Biochemist: The target is a bacterial phosphoribosyl-AMP cyclohydrolase: MTTDPIEPKCREQGSEFLPKFDSNGLLSAVVTHAETAEVLMVAFMDREALDATIASGEAHFHSRSRGRLWKKGESSGHVLKVAEIGVDCDQDALVLRCHPQGPTCHTGAASCFYRRLEDGSLHRV

The starting antibody Fv is: VH: EVQLVQSGAEVKKPGASVKVSCKASGYTFTGYYMHWVRQAPGQGLEWIGYILPQVGFTTYRRKFQGRVTMTADTSTSTVYMELSSLRSEDTAVYYCARREIDGDDYLYLDYWGQGTLVTVSS VL: DVQVTQSPSSLSASVGDRVTITCRSSQSALATVGVDLLSWYLHKPGKAPQLLIYFASIRASGVPDRFSGSGSGTDFTLTISSLQPEDFATYYCQQLNYGRFTFGQGTKVEIK

This is the structural model for those sequences.
Amino acid sequence: MTTDPIEPKCREQGSEFLPKFDSNGLLSAVVTHAETAEVLMVAFMDREALDATIASGEAHFHSRSRGRLWKKGESSGHVLKVAEIGVDCDQDALVLRCHPQGPTCHTGAASCFYRRLEDGSLHRV
Amino acid sequence: EVQLVQSGAEVKKPGASVKVSCKASGYTFTGYYMHWVRQAPGQGLEWIGYILPQVGFTTYRRKFQGRVTMTADTSTSTVYMELSSLRSEDTAVYYCARREIDGDDYLYLDYWGQGTLVTVSS
Amino acid sequence: DVQVTQSPSSLSASVGDRVTITCRSSQSALATVGVDLLSWYLHKPGKAPQLLIYFASIRASGVPDRFSGSGSGTDFTLTISSLQPEDFATYYCQQLNYGRFTFGQGTKVEIK
């Protein structure tokens, strides 16, 4: 018995935006640089974060550690201006193509993916 | 053990420029914003701007835009603030102060330099 | 630009008095995540400013419990419950807004 009444082919084949949230009310959001396609960060959105992102044009996420809506860059000024929202085939993940207004990572890096796993250790790229 | 040591007092004429240095020690220099704040005689604290030393990203208060330049030298753990086209109202004590980069929740300046008096007089 | 106004501009009080300083902002300090991006500092002549309170109400490490902060949104209060001789100083509130700091004009506390 499913709690999602929407048929899979409606999401996969139709034109209606029907985001599918997991059992915790979340979906994945991948943030990419709108010009370079570089992956900048990965975070999670609930319905509130998705609606706030669409309404403002600036990325909002669900903070799993605080259990609340979170606007990326509200304290730093390094907001992510959304140029495009891509939706995966079954609508349970998004790609936010963004124009970052400063370093995306709180470490000061342009991307949160500033390290590579090599032979069991992390190395900065 | 965190220290921010600033360059010495300066006396300048109107229209000149001043460059104040702030040398950091006792912490990971590139893990912190460096802010500049000034206090004119008899006045309150006034925020000037910040630099993110690892990448050189800066944000300046609008009133200083075009007159202030901040730079960082990560090899010496030193930040510089240059203020040009000096006026008598730029007479102030200039402070550097750090803010931790870790997390969006840090909003305060935890360690401050000793201050640098800049006097602008004819 | 964000405007931050403190009241009063100065006050005189005796050791042991309760002192209240207010801070009002033209723009809410309440972040989306539910915390206020407002701090309080103490500044004495010849010394660097010292952090007292952050997130409107959380005491910084080493700050005596006679200092407390309250309020949310646009209106904030710093209270010194029993003024001590070392508390004469100028007090500043400071708001963070998208990476930008705005200080209030300061409140000078003079001990009678």
């Amino acid at each position: 018995m499913t709690t999602d009444p929407i048929e899979p082919k409606c999401r996969e084949q139709g034109s209606e935006f029907l985001p599918k949230f997991d059992s915790n009310g979340l979906l994945s959001a991948v943030v990419t640089h709108a010009e370079t396609a570089e992956v900048l960060m990965v975070a999670f959105m609930d319905r509130e974060a998705l609606d706030a992102t669409i309404a403002s044009g600036e990325a909002h996420f669900h903070s799993r550690s605080r259990g609340r809506l979170w606007k990326k860059g509200e304290s730093s000024g390094h907001v992510l201006k959304v140029a495009e929202i891509g939706v995966d085939c079954d609508q349970d993940a998004l790609v936010l193509r963004c124009h970052p207004q400063g370093p995306t990572c709180h470490t000061g890096a342009a991307s949160c993916f500033y390290r590579r796993l090599e032979d069991g250790s992390l190395h900065r790229v | 053990e965190v220290q921010l040591v600033q360059s010495g007092a300066e006396v300048k004429k109107p229209g000149a420029s001043v460059k104040v240095s702030c040398k950091a020690s006792g912490y990971t220099f590139t893990g912190y914003y460096m802010h500049w704040v000034r206090q004119a005689p008899g006045q309150g604290l006034e925020w000037i701007g910040y630099i993110l030393p690892q990448v050189g990203f800066t944000t300046y208060r609008r009133k200083f835009q075009g007159r202030v330049t901040m730079t960082a030298d990560t090899s010496t753990s030193t930040v510089y603030m240059e203020l040009s086209s000096l006026r008598s109202e730029d007479t102030a004590v200039y402070y550097c102060a750090r803010r931790e980069i870790d997390g969006d929740d840090y909003l305060y300046l935890d360690y401050w330099g000793q201050g640098t008096l800049v006097t602008v007089s004819s | 630009d964000v405007q931050v106004t403190q009241s009063p501009s100065s006050l005189s009080a005796s050791v042991g008095d309760r002192v209240t300083i207010t801070c009002r902002s033209s723009q809410s300090a309440l972040a989306t995540v539910g915390v206020d991006l407002l701090s309080w500092y103490l500044h004495k002549p010849g010394k660097a400013p010292q952090l007292l309170i952050y997130f409107a109400s959380i005491r910084a490490s080493g700050v005596p419990d006679r200092f407390s902060g309250s309020g949310s949104g646009t209106d904030f209060t710093l209270t010194i419950s029993s003024l001590q001789p070392e508390d004469f100083a100028t007090y500043y509130c400071q708001q963070l807004n998208y990476g930008r700091f705005t200080f209030g004009q300061g409140t000078k506390v003079e001990i009678k």

Structural biologist: All structures and binding outcomes here are computed predictions, not experimental measurements.

Biochemist: The first trial changes H:Ile101 to Leu and L:Val33 to Leu, numbering each chain sequentially, with H: for heavy, L: for light and no prefix for the target. What happens?

Structural biologist: H:Ile101 rests against His106 and Thr107, and L:Val33 against Arg66. Predicted affinity is essentially unchanged, so the start remains the incumbent. H:Leu101 keeps the same partners. L:Leu33 adds Arg68 and Trp70, but L:Leu37 loses Ser75, which may offset that gain.

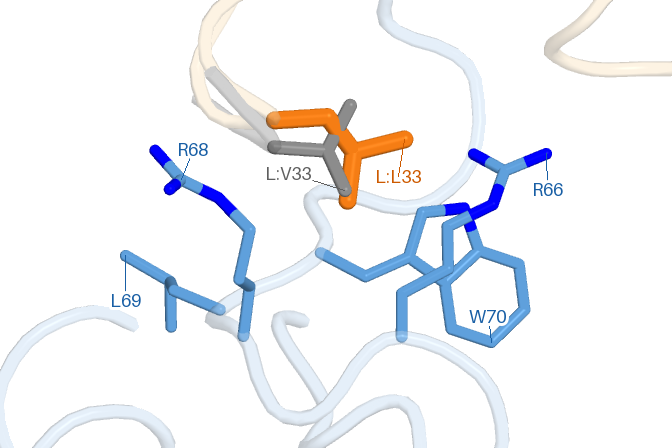
L:Val33 to Leu near Arg66, Arg68 and Trp70, with the old side chain gray, the new one orange and target residues blue. Only one of the repeated predictions is pictured each time, with dashes for its possible hydrogen bonds; the text follows the consensus of the predictions, so the two can differ.

Biochemist: What about H:Leu52 to Val, in CDR-H2?

Structural biologist: The leucine touches Pro103. Valine ranks higher and is carried forward. It reaches both Pro103 and Gly108, while H:Gln54 gains Ala109 and H:Val55 gains Pro103. The shorter side chain probably lets the loop settle closer.

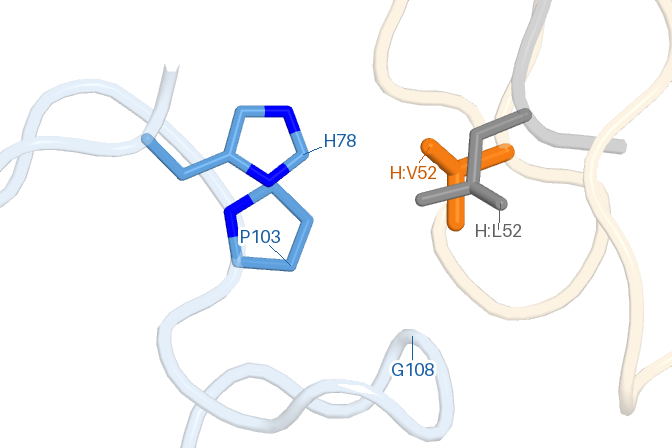
H:Leu52 to Val beside His78, Pro103 and Gly108.

Biochemist: And L:Leu96 to Asn, in CDR-L3?

Structural biologist: This leucine lies against Ser75. Predicted binding is stronger with asparagine, giving a new incumbent. It hydrogen-bonds to the backbone of Ser75, and L:Tyr98 gains packing against Lys71. An amide seems to suit this polar loop better than a hydrocarbon does.

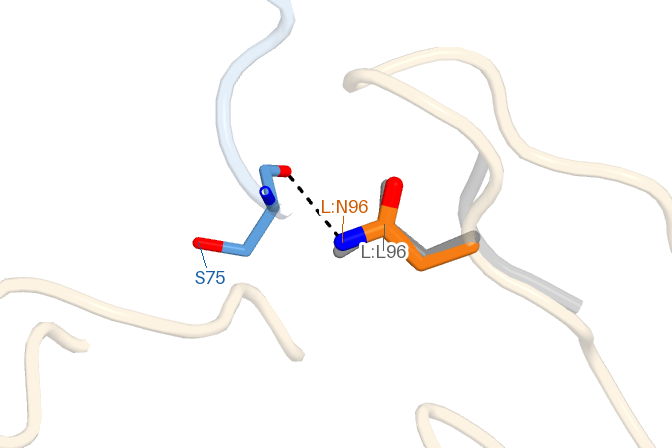
L:Leu96 to Asn beside Ser75.

Biochemist: In CDR-H3, how does H:Tyr106 to Val fare?

Structural biologist: The tyrosine hydrogen-bonds to Ser75 through its own backbone. The variant ranks level with the incumbent and is set aside. Valine preserves that bond and touches Ser76, so the ring appears dispensable at this stage.

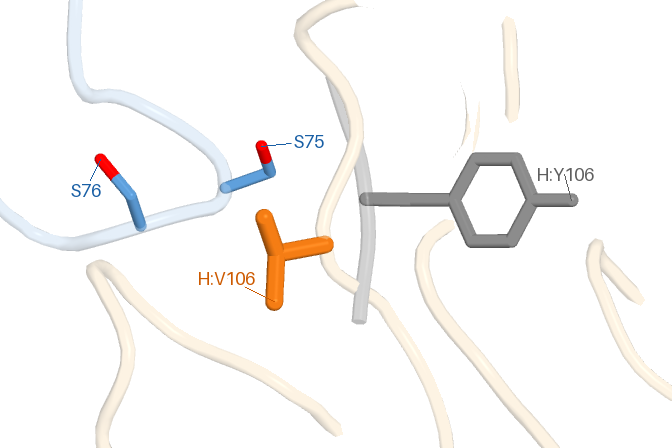
H:Tyr106 to Val near Ser75 and Ser76.

Biochemist: Suppose H:Gly31 to Asp comes with H:Gly103 to Gln.

Structural biologist: These glycines only graze Thr107 and His106, respectively. The pair is expected to leave affinity about the same and is not kept. H:Asp31 forms a salt bridge with Arg124, H:Asp104 forms one with Arg66, and H:Gln54 bonds to the Thr107 backbone. H:Gln103 finds no lasting partner. The added contacts leave the tie unexplained.

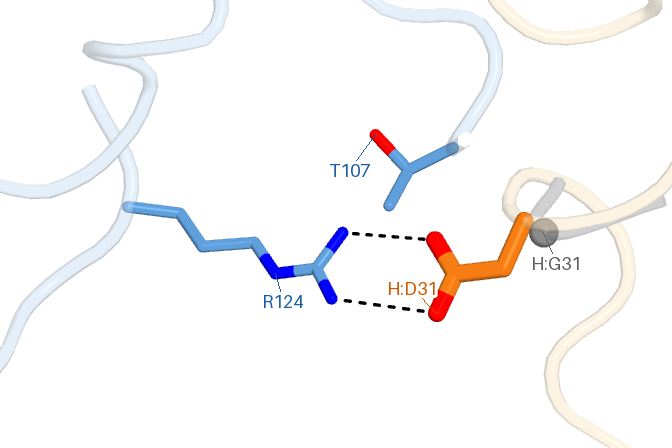
H:Gly31 to Asp near Thr107 and Arg124.

Biochemist: What if H:Tyr106 to Val is paired with L:Tyr98 to Asp?

Structural biologist: L:Tyr98 hydrogen-bonds to Lys71, lies against Lys71, Glu74, Gly77 and Val79, and pairs its backbone with those of Glu74 and Gly77. The variant scores far below the incumbent and is dropped. Its modelled placement is too uncertain to describe contacts. Since the valine alone is tolerated, the aspartate is the likely cause, perhaps because it removes a large side chain and puts negative charge near Glu74.

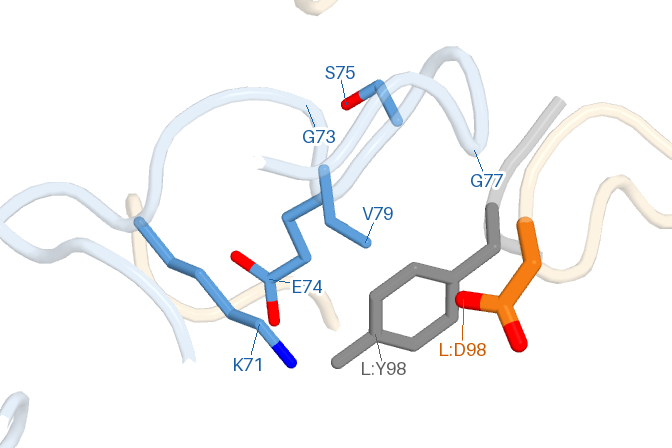
L:Tyr98 to Asp with Lys71, Glu74, Gly77 and Val79.

Biochemist: What does H:Gly31 to Asp do alone?

Structural biologist: This CDR-H1 glycine just brushes Thr107. Predicted affinity holds steady, and the incumbent stays. The Arg124 salt bridge and the H:Gln54 bond to Thr107 reappear. The cost of stripping water from the charges may cancel their attraction.

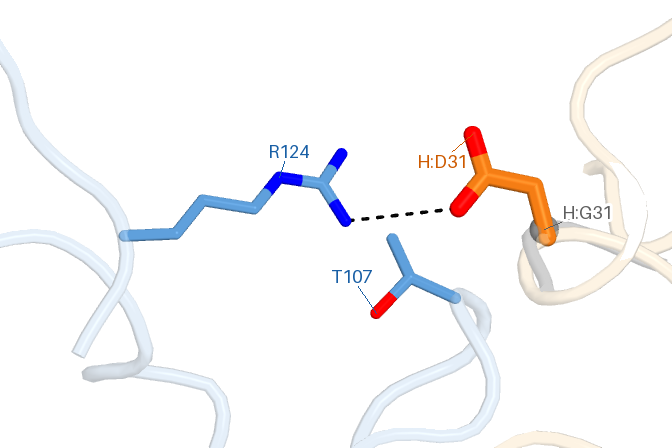
H:Gly31 to Asp beside Thr107 and Arg124.

Biochemist: And L:Val33 to Asp, in CDR-L1?

Structural biologist: The valine leans on Arg66. Aspartate ranks about equally and is not adopted. It makes a salt bridge with Arg66 and a backbone hydrogen bond to Arg68, while L:Thr32 gains Lys71. With valine, leucine and aspartate all comparable, this position looks permissive.

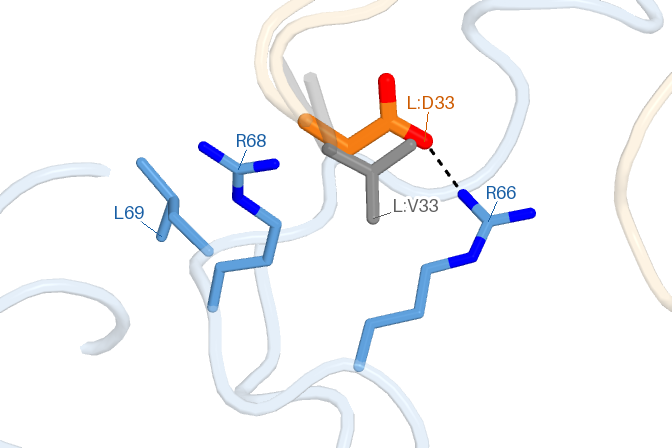
L:Val33 to Asp near Arg66, Arg68 and Leu69.

Biochemist: How about H:Asp105 to Asn?

Structural biologist: The aspartate has a salt bridge with Arg66 and a backbone hydrogen bond to Ser75. The mutation is expected to reduce affinity, so aspartate stays. Asparagine retains the backbone bond but loses the bridge, and L:Tyr98 loses its packing against Lys71. The side chains are nearly the same shape, which points to charge as the reason.

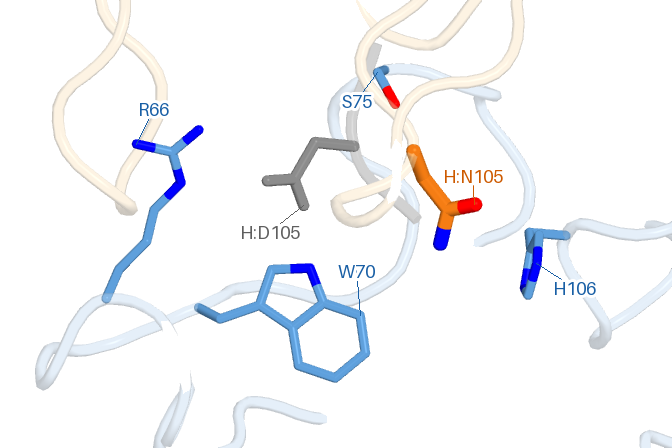
H:Asp105 to Asn with Arg66, Trp70 and Ser75.

Biochemist: Further along CDR-H3, what comes of H:Leu107 to Met?

Structural biologist: The leucine contacts Ser75. Predicted binding is much the same, leaving the incumbent in place. Methionine touches Ser76 instead, apparently an even trade.

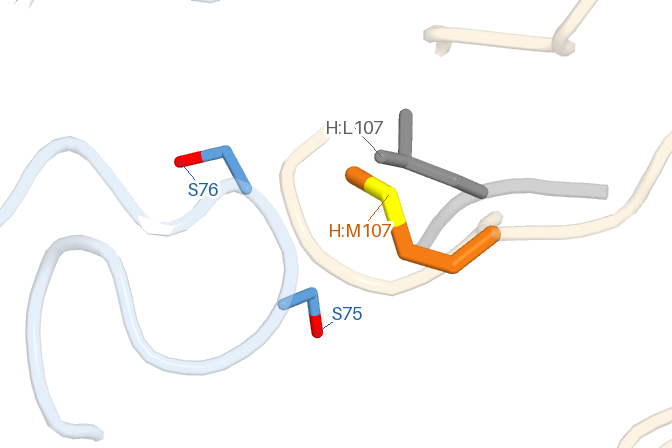
H:Leu107 to Met beside Ser75 and Ser76.

Biochemist: And H:Arg99 to Phe together with H:Leu107 to Gly?

Structural biologist: The arginine has no consistent target partner, while the leucine sits against Ser75. This pair scores above the incumbent and replaces it. H:Phe99 only skims Ser75, and the H:Gly107 backbone hydrogen-bonds to that serine. H:Tyr33 gains Gly108 and a bond to the His106 backbone, and H:Val55 gains Ala109, though L:Tyr98 loses packing against Lys71. CDR-H3 may be rearranging, but neither mutation can be credited alone.

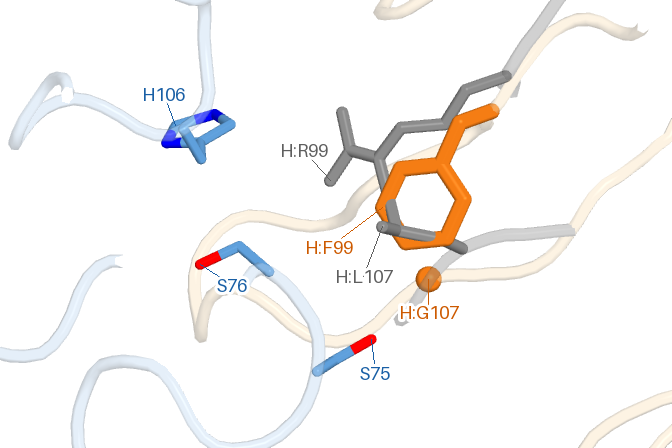
H:Leu107 to Gly and H:Arg99 to Phe near Ser75, Ser76 and His106.

Biochemist: What follows from H:Asp105 to Glu with L:Leu37 to Thr?

Structural biologist: In this incumbent, H:Asp105 forms its salt bridge with Lys72 and hydrogen-bonds to Ser76 and the Gly73 backbone. L:Leu37 touches Ser75. Predicted affinity is lower, so both mutations are discarded. Glutamate keeps those interactions and adds others, but threonine loses hold of the target, and the bond from H:Gly107 to Ser75 disappears. A looser grip on Ser75 may outweigh gains elsewhere, though either mutation could be responsible.

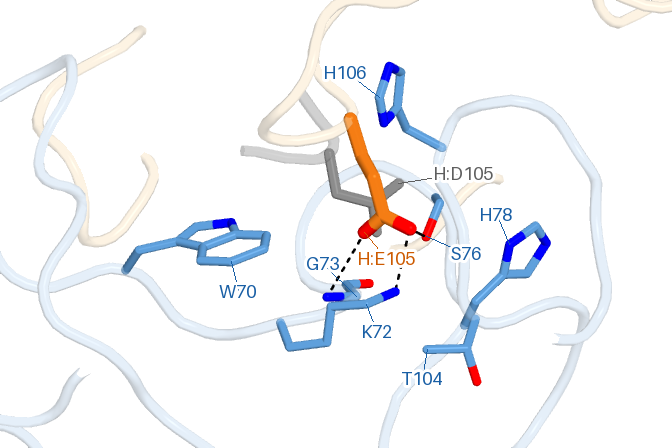
H:Asp105 to Glu with Lys72, Gly73, Ser76 and His106.

Biochemist: How do H:Tyr33 to Gln and L:Tyr98 to Arg fare together?

Structural biologist: H:Tyr33 contacts His78, His106 and Gly108. L:Tyr98 bonds to Lys71 and lies along Gly73, Glu74, Gly77 and Val79. The variant ranks alongside the incumbent, which is retained. H:Gln33 bonds to the Ser76 backbone. L:Arg98 keeps the backbone pairing with Glu74 and forms a salt bridge with Glu58, although it sits near positively charged Lys71. Gains and losses plausibly balance.

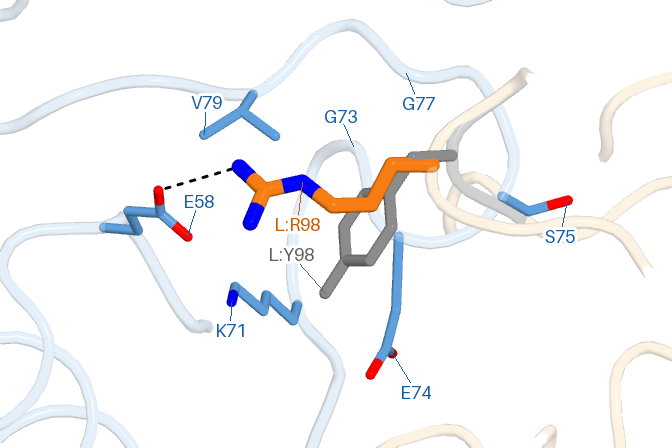
L:Tyr98 to Arg with Glu58, Lys71 and Glu74.

Biochemist: What do H:Gly31 to Asp and H:Gly103 to Gln do on this incumbent?

Structural biologist: Both glycines lightly touch His106, and H:Gly31 also grazes Thr107. This time predicted affinity is higher, and the pair is kept. H:Asp31 again pairs with Arg124 and H:Gln54 with Thr107, but H:Gln103 now hydrogen-bonds to Ser65, and H:Phe57 gains His78. The intervening CDR-H3 mutations may have brought the glutamine within reach of a partner, though no trial separates the pair on this background.

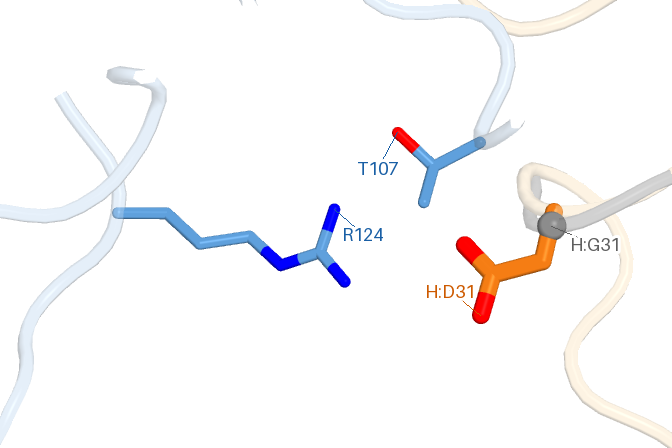
H:Gly31 to Asp with Thr107 and Arg124.

Biochemist: And H:Tyr50 to Leu with H:Val52 to Leu?

Structural biologist: H:Tyr50 hydrogen-bonds to His78 and the Ser76 backbone, while H:Val52 meets Pro103 and Gly108. Predicted binding is far weaker, and the incumbent stands. H:Leu50 makes no stable contact. H:Leu52 keeps both partners, but H:Val55 loses Pro103 and H:Phe57 loses Gln101. Losing the tyrosine's bonds probably matters, but H:Leu52 also ranks lower than valine in the earlier comparison, so both may contribute.

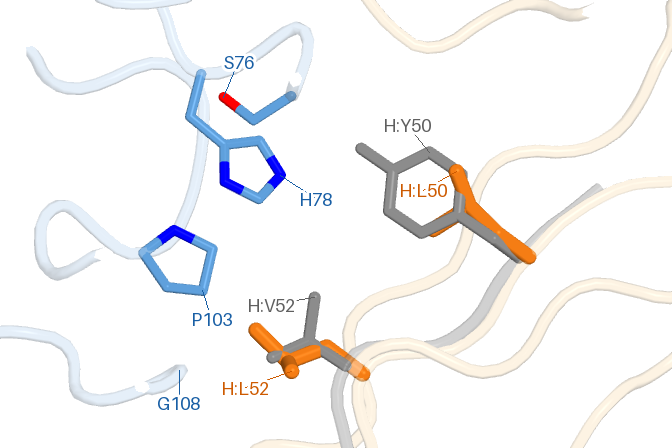
H:Val52 to Leu and H:Tyr50 to Leu near Ser76, His78, Pro103 and Gly108.

Biochemist: Which design ranks highest overall?

Structural biologist: The one carrying H:Asp31, H:Val52, H:Phe99, H:Gln103, H:Gly107 and L:Asn96. It scores far above the start, with a confidently predicted interface: VH: EVQLVQSGAEVKKPGASVKVSCKASGYTFTDYYMHWVRQAPGQGLEWIGYIVPQVGFTTYRRKFQGRVTMTADTSTSTVYMELSSLRSEDTAVYYCARFEIDQDDYGYLDYWGQGTLVTVSS VL: DVQVTQSPSSLSASVGDRVTITCRSSQSALATVGVDLLSWYLHKPGKAPQLLIYFASIRASGVPDRFSGSGSGTDFTLTISSLQPEDFATYYCQQNNYGRFTFGQGTKVEIK

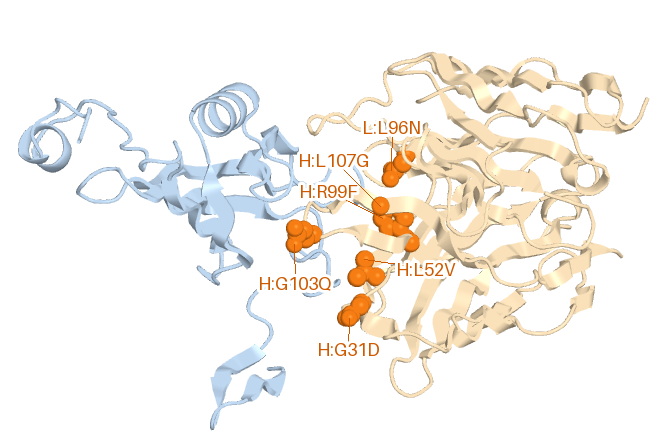
The final complex, with the target pale blue, the binder pale orange and side chains that differ from the start as orange spheres.

Biochemist: So what does this target want from a binder?

Structural biologist: The predictions favor hydrogen bonds to the stretch from Lys71 to His78, supplied by H:Tyr50, L:Asn96, L:Tyr98, a negatively charged H:Asp105 and the H:Gly107 backbone. Around Pro103 they favor hydrophobic packing, with compact H:Val52 alongside H:Val55 and H:Phe57. H:Phe99 and H:Gly107 are supported only as a pair, and H:Asp31 with H:Gln103, reaching Arg124 and Ser65, helps only once that pair is present.

They disfavor neutralizing H:Asp105, putting an acid in place of L:Tyr98, and combining H:Glu105 with L:Thr37. They also argue against leucine in place of L:Asn96 or H:Val52, especially when the latter comes with the loss of H:Tyr50.